Substitutions in a nanobody against a bacterial helix-turn-helix domain protein

The target was a bacterial helix-turn-helix domain protein: MAENWENRKTSPYMRPAEAAEYVRLSVSTLAQMRVEQRGPKYFKAGGRVLYRLSDLEEWVESRIYVGTGSSLPKGASN

The starting nanobody, numbered sequentially and not by an antibody scheme, was: QVQLQESGGGLVQAGGSLRLSCAASGTVSGFFAMGWYRQAPGKERELVASIFRSGRTNYADSVKGRFTISRDNAKNTVYLQMNSLKPEDTAVYYCAVVPLKRLEGGQFELYWGQGTQVTVSS

Co-folded model of the target and the binder:
Amino acid sequence: MAENWENRKTSPYMRPAEAAEYVRLSVSTLAQMRVEQRGPKYFKAGGRVLYRLSDLEEWVESRIYVGTGSSLPKGASN
Amino acid sequence: QVQLQESGGGLVQAGGSLRLSCAASGTVSGFFAMGWYRQAPGKERELVASIFRSGRTNYADSVKGRFTISRDNAKNTVYLQMNSLKPEDTAVYYCAVVPLKRLEGGQFELYWGQGTQVTVSS
Repeated sequence: MAENWENRKTSPYMRPAEAAEYVRLSVSTLAQMRVEQRGPKYFKAGGRVLYRLSDLEEWVESRIYVGTGSSLPKGASN
Repeated sequence: QVQLQESGGGLVQAGGSLRLSCAASGTVSGFFAMGWYRQAPGKERELVASIFRSGRTNYADSVKGRFTISRDNAKNTVYLQMNSLKPEDTAVYYCAVVPLKRLEGGQFELYWGQGTQVTVSS
């Protein structure tokens, strides 16, 4: 097991490499999202970029796509 | 591709219990989220319960204290223990999973099972 995410009981801080692994992006993609002012919320402490686990999970939830074979595809309710 | 197989639905008296299971198969290396939705006739599909990779769970207010979501990561299986069932819980219950593998463009894809009928008689 590469990591045990269940030990993160409150909004623990993650460095970009940990955050990228959690959301299954490359570190460079996550960095580009910061430059483009999109992607998960982040903050800086002492010049270092940090992410909270809860902010990462909120971002993933906002990016869930319902596939075309689903009973309720995105935007097809009308 | 991910295939989902639900089981455990059926007919039960009010106050009774059921346990739903959903096994995921196919090309999978784990899930960011797994969960259960339900759809009653004439209503929209609604979230019942979900569990994230972190272990965080969410429940619809109408099922809190009665339903429990759990998972077995080694079996790629998610469960819903439904206790104190009420007639208003009658619906088709759908398993849903979000694999760790992302779509092109960075989105996560939600996969649905075929659904299992739960009918709670008064």

All structures and binding effects here were computed, not measured, and may be mistaken.

The first mutant combined S29D in the binder's CDR1 with N58R in CDR2. Neither old residue had contacts to assign, because the starting nanobody could not be placed reliably on the target. The pair probably left the binder holding the target more tightly, and it became the baseline, the design on which further substitutions were made. D29 formed a salt bridge with target R24, and R58 formed one with target E61. Complementary charges may have helped settle the orientation, though neither substitution was tested alone.

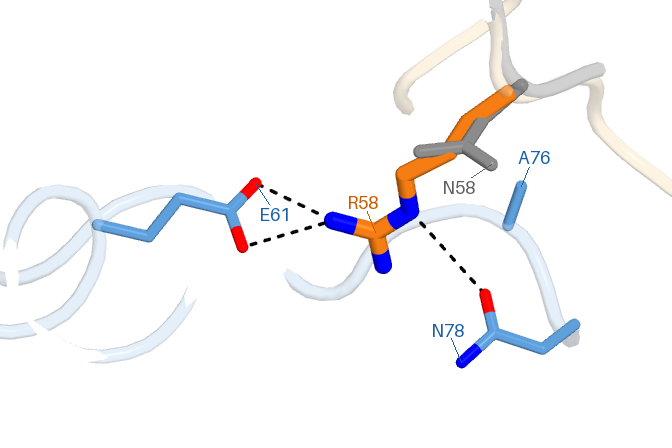
N58R, with the old side chain in gray, the new one in orange, and target E61, A76 and N78 in blue. In every panel, a dashed line is a polar contact in that particular model; only those that persist from model to model count as bonds in the text.

F52I changed a CDR2 phenylalanine that lay against target E57 and E61. With it, the modelled complex seemed more loosely bound, so F52 stayed. Isoleucine reached the same glutamates, but the binder moved, breaking the bonds from its R53 to target E21 and from its S54 backbone to target Y22. A flat ring may have supported this loop better than a branched side chain.

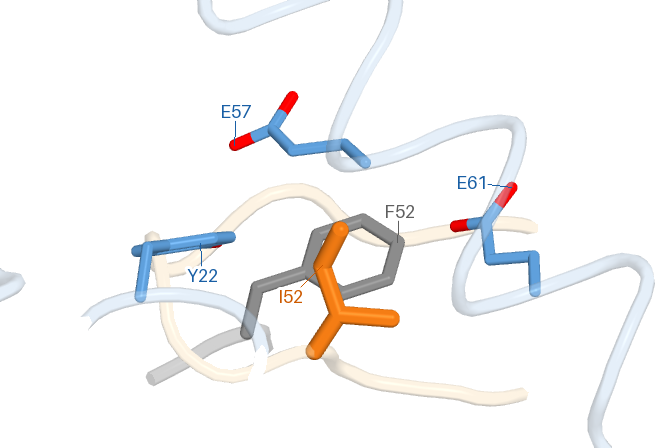
F52I beside target Y22, E57 and E61.

L110I altered a CDR3 leucine that touched target I64 and L72. This mutant was predicted to bind much like the baseline and was not kept. I110 retained only the I64 contact, while binder R56 gained one with target S54. The contact with target L72 therefore appeared dispensable.

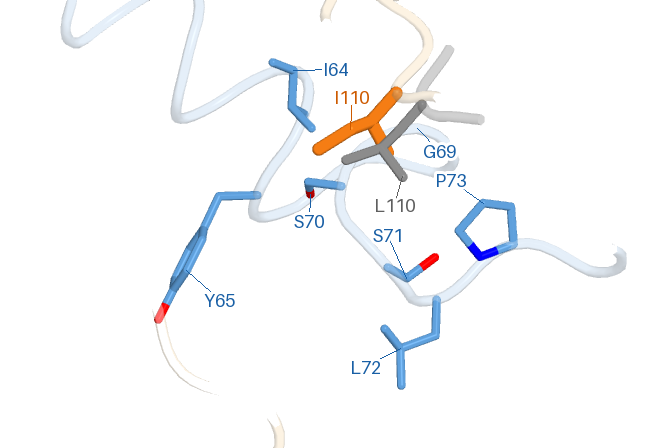
L110I with nearby target residues, including I64, Y65, L72 and P73.

R56I in CDR2 came with E109D in CDR3. R56 had formed a salt bridge with target E57, whereas E109 only grazed target Y65. Predicted affinity fell sharply as a result, and both were discarded. The binder no longer had a dependable placement, so no new contacts could be read. Removing a positive charge from an acidic stretch of helix was a plausible cause, but E109D could have contributed.

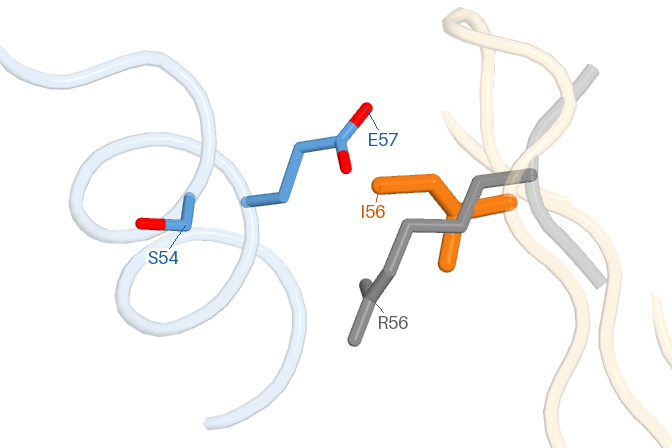
R56I with target S54 and E57.

F108I replaced a CDR3 ring that rested on target W59, V60, R63 and I64, at a position whose backbone hydrogen-bonded to those of target R63 and Y65. Next to the baseline, this mutant was predicted to bind better, and it was carried forward. I108 preserved the backbone bonds and the packing against R63 and I64. As the binder shifted, its L103 met target V23 and R24 and its R58 leaned on target E61, although some contacts with target E21, Y22 and R24 were lost. The smaller side chain may have let CDR3 seat more comfortably.

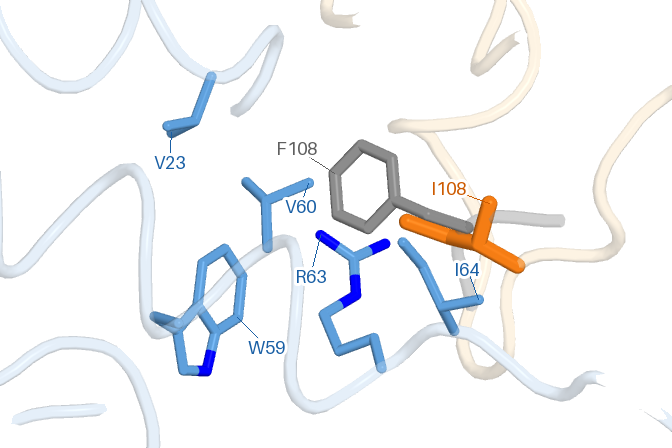
F108I among target V23, W59, V60, R63 and I64.

L103G and E104D changed adjacent CDR3 residues. L103 had lain against target V23, R24 and V60, its backbone hydrogen-bonded to target R63, while E104 just brushed R24 and R63. The prediction for the pair was a large loss, and the baseline stood. In the altered pose, G103 made a backbone hydrogen bond with target R24, and D104 only skimmed target L25, T29 and M33. The leucine's packing may have gone uncompensated here, though the two effects could not be separated.

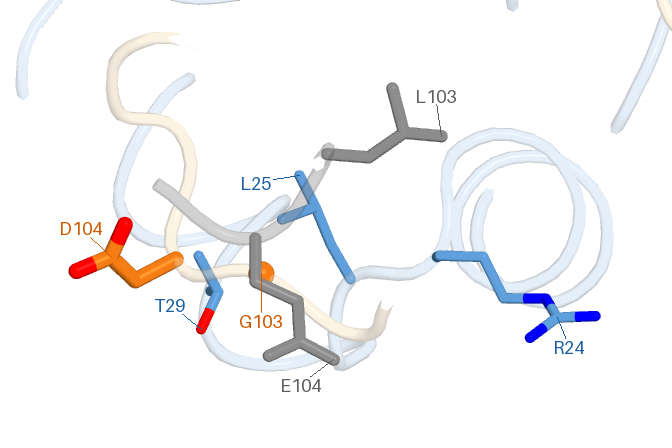
L103G and E104D near target R24, L25 and T29, with the old binder laid onto the new pose.

L103G was next paired with G106L, removing the same leucine contacts and changing a CDR3 glycine whose backbone hydrogen-bonded to target R63. By the prediction, these left the binder far less tightly bound, and the mutant was dropped. L106 reached target L25 and W59, and binder S50 gained a hydrogen bond to target E61, but G103 had no lasting partner. Binder G105 and I108 lost their backbone bonds to target R63, and binder Q107 left target Y65. Disturbing this stretch of CDR3 likely cost more than the new contacts supplied.

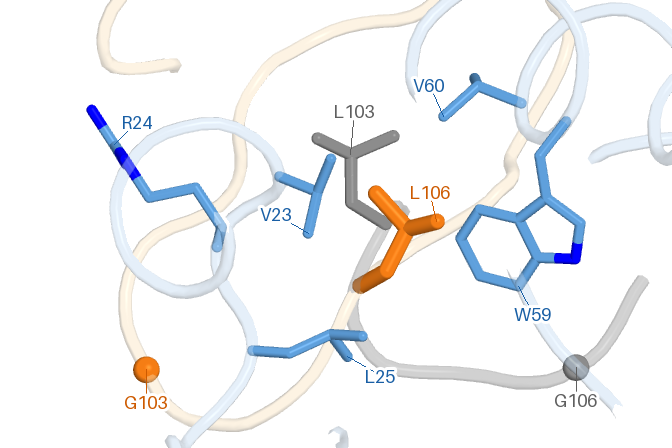
L103G and G106L near target V23, R24, L25, W59 and V60, with the old binder laid onto the new pose.

P99F, G106L and L110V were made together in CDR3. P99 had no persistent target contact, G106 had its backbone bond to target R63, and L110 touched target I64. With all three, the modelled complex seemed more tightly bound, and it became the baseline. L106 lay against target W59 and R63, V110 stayed on target I64, and F99 found no stable partner. The binder repositioned, so that its S50 hydrogen-bonded to target E61 and its R56 and R58 made new contacts with target E58, while other contacts, including L103 with target V23, lapsed. Added nonpolar packing and a better polar fit in CDR2 could explain the gain, but no single substitution could be credited.

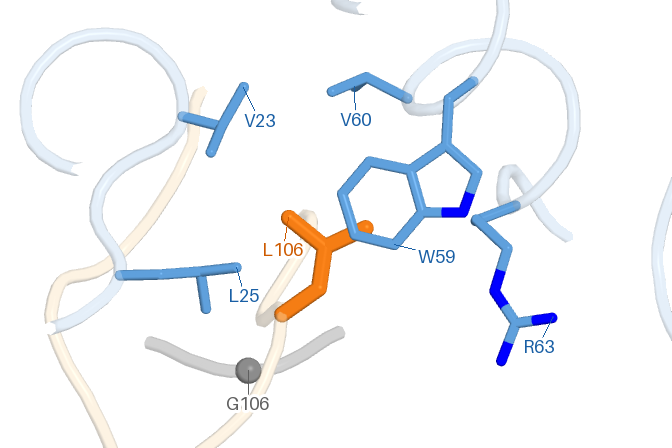
G106L near target V23, L25, W59, V60 and R63, with the old binder laid onto the new pose.

L100F enlarged a CDR3 leucine nestled against target V23, R24 and V60. This mutant was predicted to bind more loosely, so L100 remained. Phenylalanine touched the same residues, but the pose changed, bringing binder F31 and M34 to target W5 and binder E44 to target T68. The ring may have been too bulky for the site, and extra contacts elsewhere apparently did not compensate.

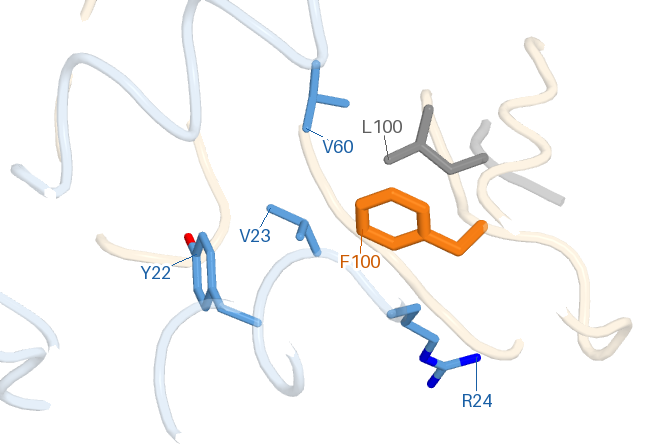
L100F beside target Y22, V23, R24 and V60.

F52L returned to the CDR2 ring lying on target E57 and E61. Computed affinity decreased greatly, and F52 was retained. Leucine still met both glutamates, but the binder shifted: its F32 lost target Y22 and gained E61, its S50 lost the hydrogen bond to E61, and its R58 moved its packing from target E58 to E61. As with isoleucine, an aliphatic side chain seemed unable to hold the surrounding residues where the ring did.

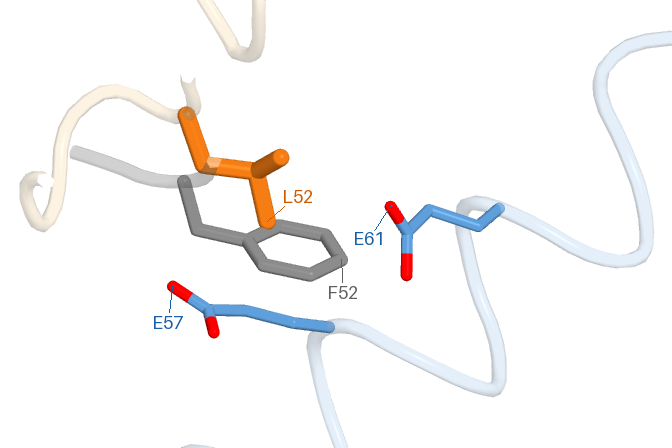
F52L beside target E57 and E61.

R53S shortened a CDR2 arginine that leaned on target Y22. Compared with the baseline, it was expected to bind about equally well, and it was not adopted. Serine hardly reached Y22. Binder R56 lost its salt bridge to target E58 but gained contact with target L53, and binder I108 left target V60. The long side chain at 53 appeared to contribute little overall.

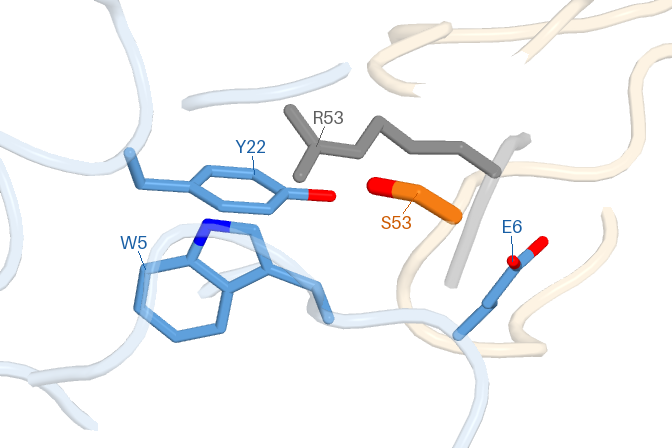
R53S with target W5, E6 and Y22.

R56Y was combined with K101R in CDR3. R56 had touched target S54 and formed salt bridges with target E57 and E58, while K101 only grazed target R24. The computed verdict was a loss, and neither was kept. In a shifted pose, Y56 made glancing contact with target S11, S54 and E57, and R101 remained at the fringe of R24. Tyrosine could not replace the arginine's charge pairing, which was the likely cost.

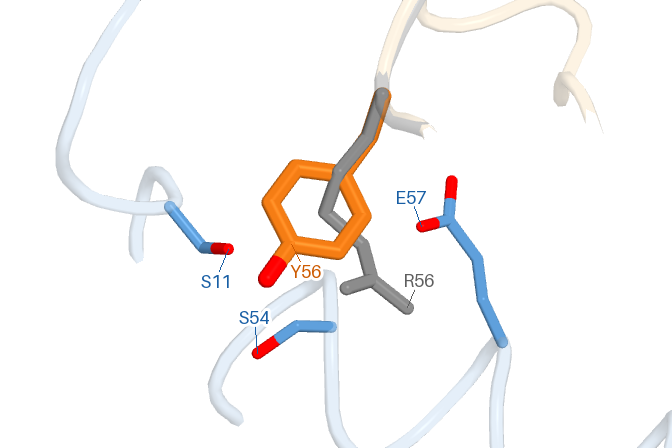
R56Y near target S11, S54 and E57, with the old binder laid onto the new pose.

K101R was then made alone, again replacing the lysine that grazed target R24. It probably left the binder about as tightly bound, and the baseline was unchanged. R101 likewise scarcely reached R24, though a shift took binder R102 away from that like charge. This result pointed to R56Y as the source of the preceding predicted loss.

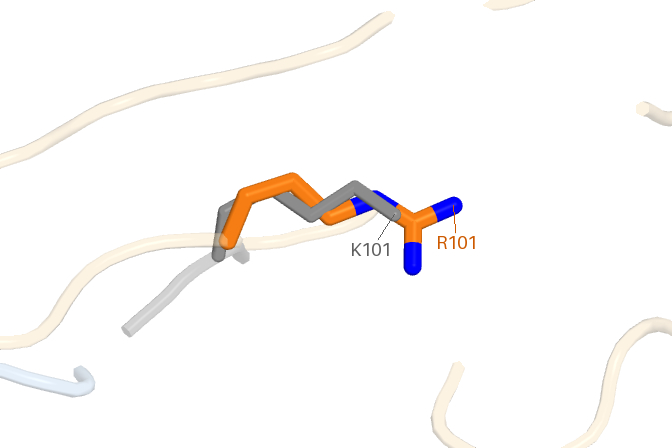
K101R, with no target residue close enough to be drawn.

F32T, R56Y and I108Y changed all three CDRs. F32 had rested on target Y22, E57 and V60, R56 had touched target S54 and paired with E57 and E58, and I108 had lain against target V60, R63 and I64. The modelled complex seemed far more loosely bound, and the mutant was set aside. No reliable pose remained to inspect. Altering three well-connected positions at once plausibly removed too much support, but their shares were unknown.

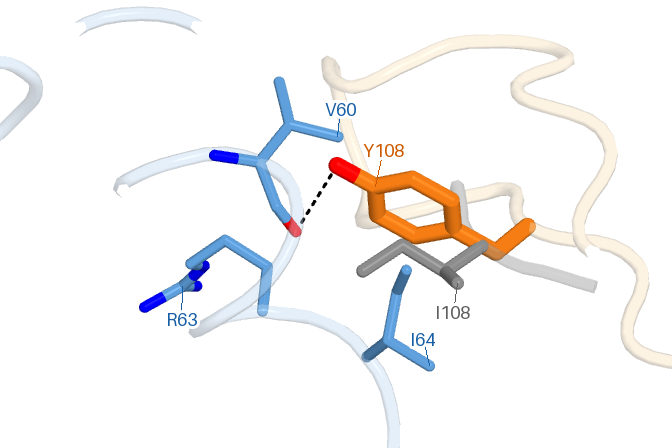
I108Y with target V60, R63 and I64.

L106D put a negative charge in place of the CDR3 leucine touching target W59 and R63. The mutant was predicted to bind like the baseline, so L106 stayed. D106 contacted target L25 and formed a salt bridge with R63, while binder I108 lost target I64. The new charge pair may have roughly repaid the lost nonpolar packing.

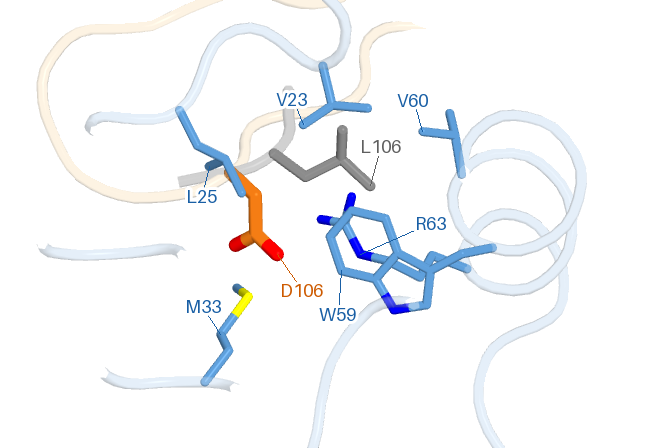
L106D among target V23, L25, M33, W59, V60 and R63.

L103G was tried by itself, on a baseline where L103 no longer had a consistent target contact. Predicted affinity increased, and this mutant became the baseline. G103 had no regular partner either, the pose shifted, and binder I108 lost target V60, so the contacts did not explain the gain. Glycine may have eased the loop once the leucine was idle. This design differed from the earlier L103G and G106L mutant only by P99F and L110V, which showed how strongly a prediction could depend on the rest of the loop.

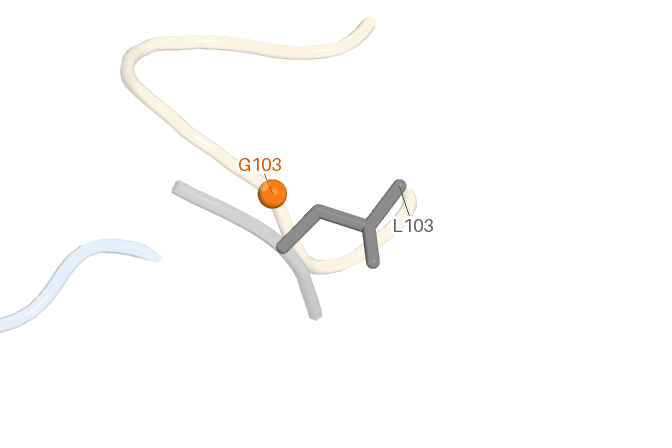
L103G, with no target residue near enough to be drawn.

F52K in CDR2 was paired with V98I in CDR3. F52 had lain on target E57 and E61, and V98 on target I64. Against the baseline, the mutant was predicted to bind worse and was not kept. Both new residues retained those partners, and K52 added a salt bridge to E61. However, the binder moved, its R56 and R58 lost their salt bridges to target E58, and its R53 left target Y22. This fitted a positioning role for the ring at 52, although V98I may have shared the cost.

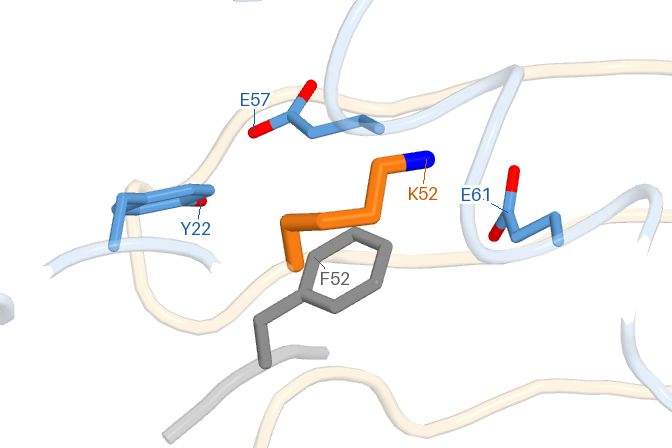
F52K beside target Y22, E57 and E61.

L106D was repeated on the baseline containing G103, where L106 touched target V60 as well as W59 and R63. The predicted result was a loss, and leucine was retained. D106 again formed a salt bridge with R63, but without the earlier contact to target L25. In the shifted pose, binder I108 exchanged target I64 for V60. The leucine now seemed to fill its site more fully, so the same charge pair may no longer have been a fair trade.

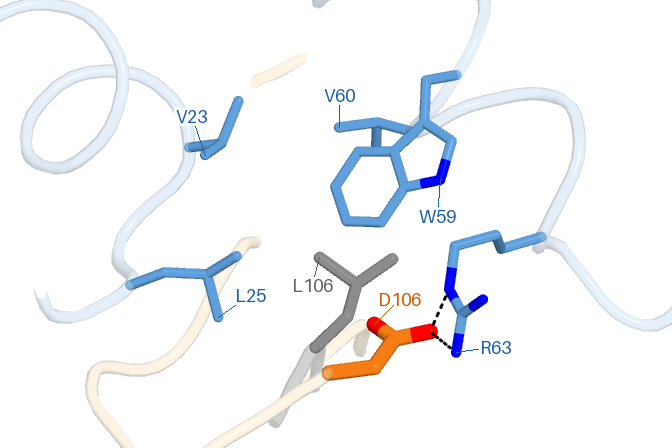
L106D among target V23, L25, W59, V60 and R63.

R53N and L106N were made together. R53 had leaned on target Y22, close to the like charge of target R24, and L106 had covered target W59, V60 and R63. The pair probably left the binder less tightly bound, and the baseline stood. N53 had no stable contact, while N106 hydrogen-bonded to target R63 and the V23 backbone and touched target R24, L25 and W59. As the pose changed, binder Y37 lost target V66 and binder R102 lost its packing on target R24, despite some new contacts elsewhere. Since shortening R53 had earlier been tolerated, a polar residue at 106 was the likelier cause, though this was not isolated.

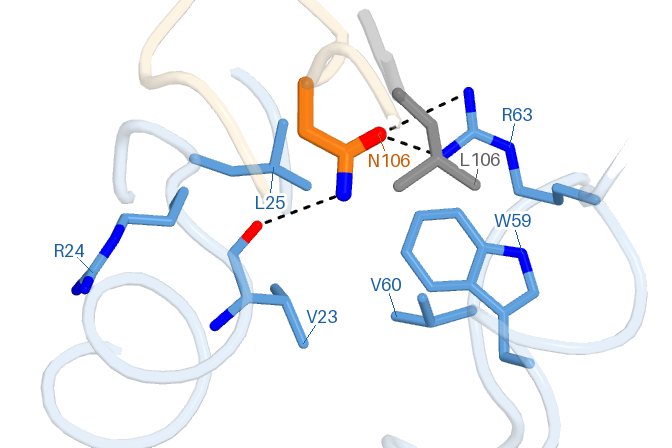
L106N among target V23, R24, L25, W59, V60 and R63.

The best design overall carried S29D, N58R, P99F, L103G, G106L, F108I and L110V. It had a confidently modelled interface and was predicted to bind far better than the starting nanobody.

Its sequence was: QVQLQESGGGLVQAGGSLRLSCAASGTVDGFFAMGWYRQAPGKERELVASIFRSGRTRYADSVKGRFTISRDNAKNTVYLQMNSLKPEDTAVYYCAVVFLKRGEGLQIEVYWGQGTQVTVSS

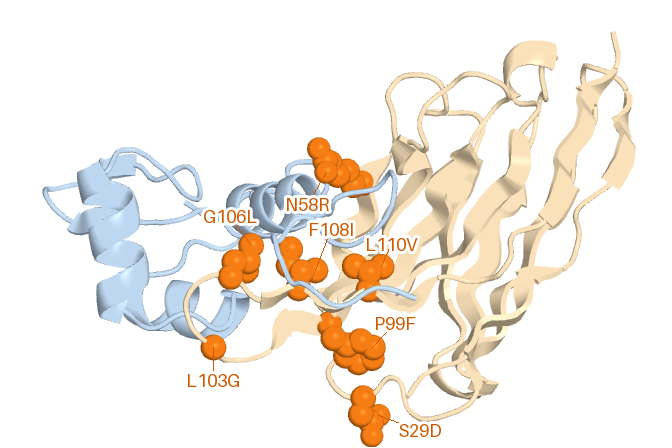
The whole final complex, with the target in pale blue, the binder in pale orange, and side chains that differ from the start as orange spheres.

The predictions favored a binder that met the target's acidic helix face, E57, E58 and E61, with arginines at binder positions 56 and 58, hydrogen bonds from binder S50 and S54, and a phenylalanine at 52. Binder F32 lay alongside, spanning target Y22, E57 and V60. For the largely nonpolar surface around target V23, W59, V60 and I64, they favored moderately sized aliphatic side chains in CDR3: V98, L100, L106, I108 and V110. The binder's framework residues Y37, R45 and W112 gathered on target V66, and its R102 paired with target E21.

The predictions argued against replacing the binder's ring at 52, removing the charge at 56, placing aromatic residues at 100 or 108, or making 106 polar once its leucine was well packed. Binder positions 53 and 101 tolerated the single substitutions tried, and glycine at 103 was favored only after the leucine there had lost its target contacts.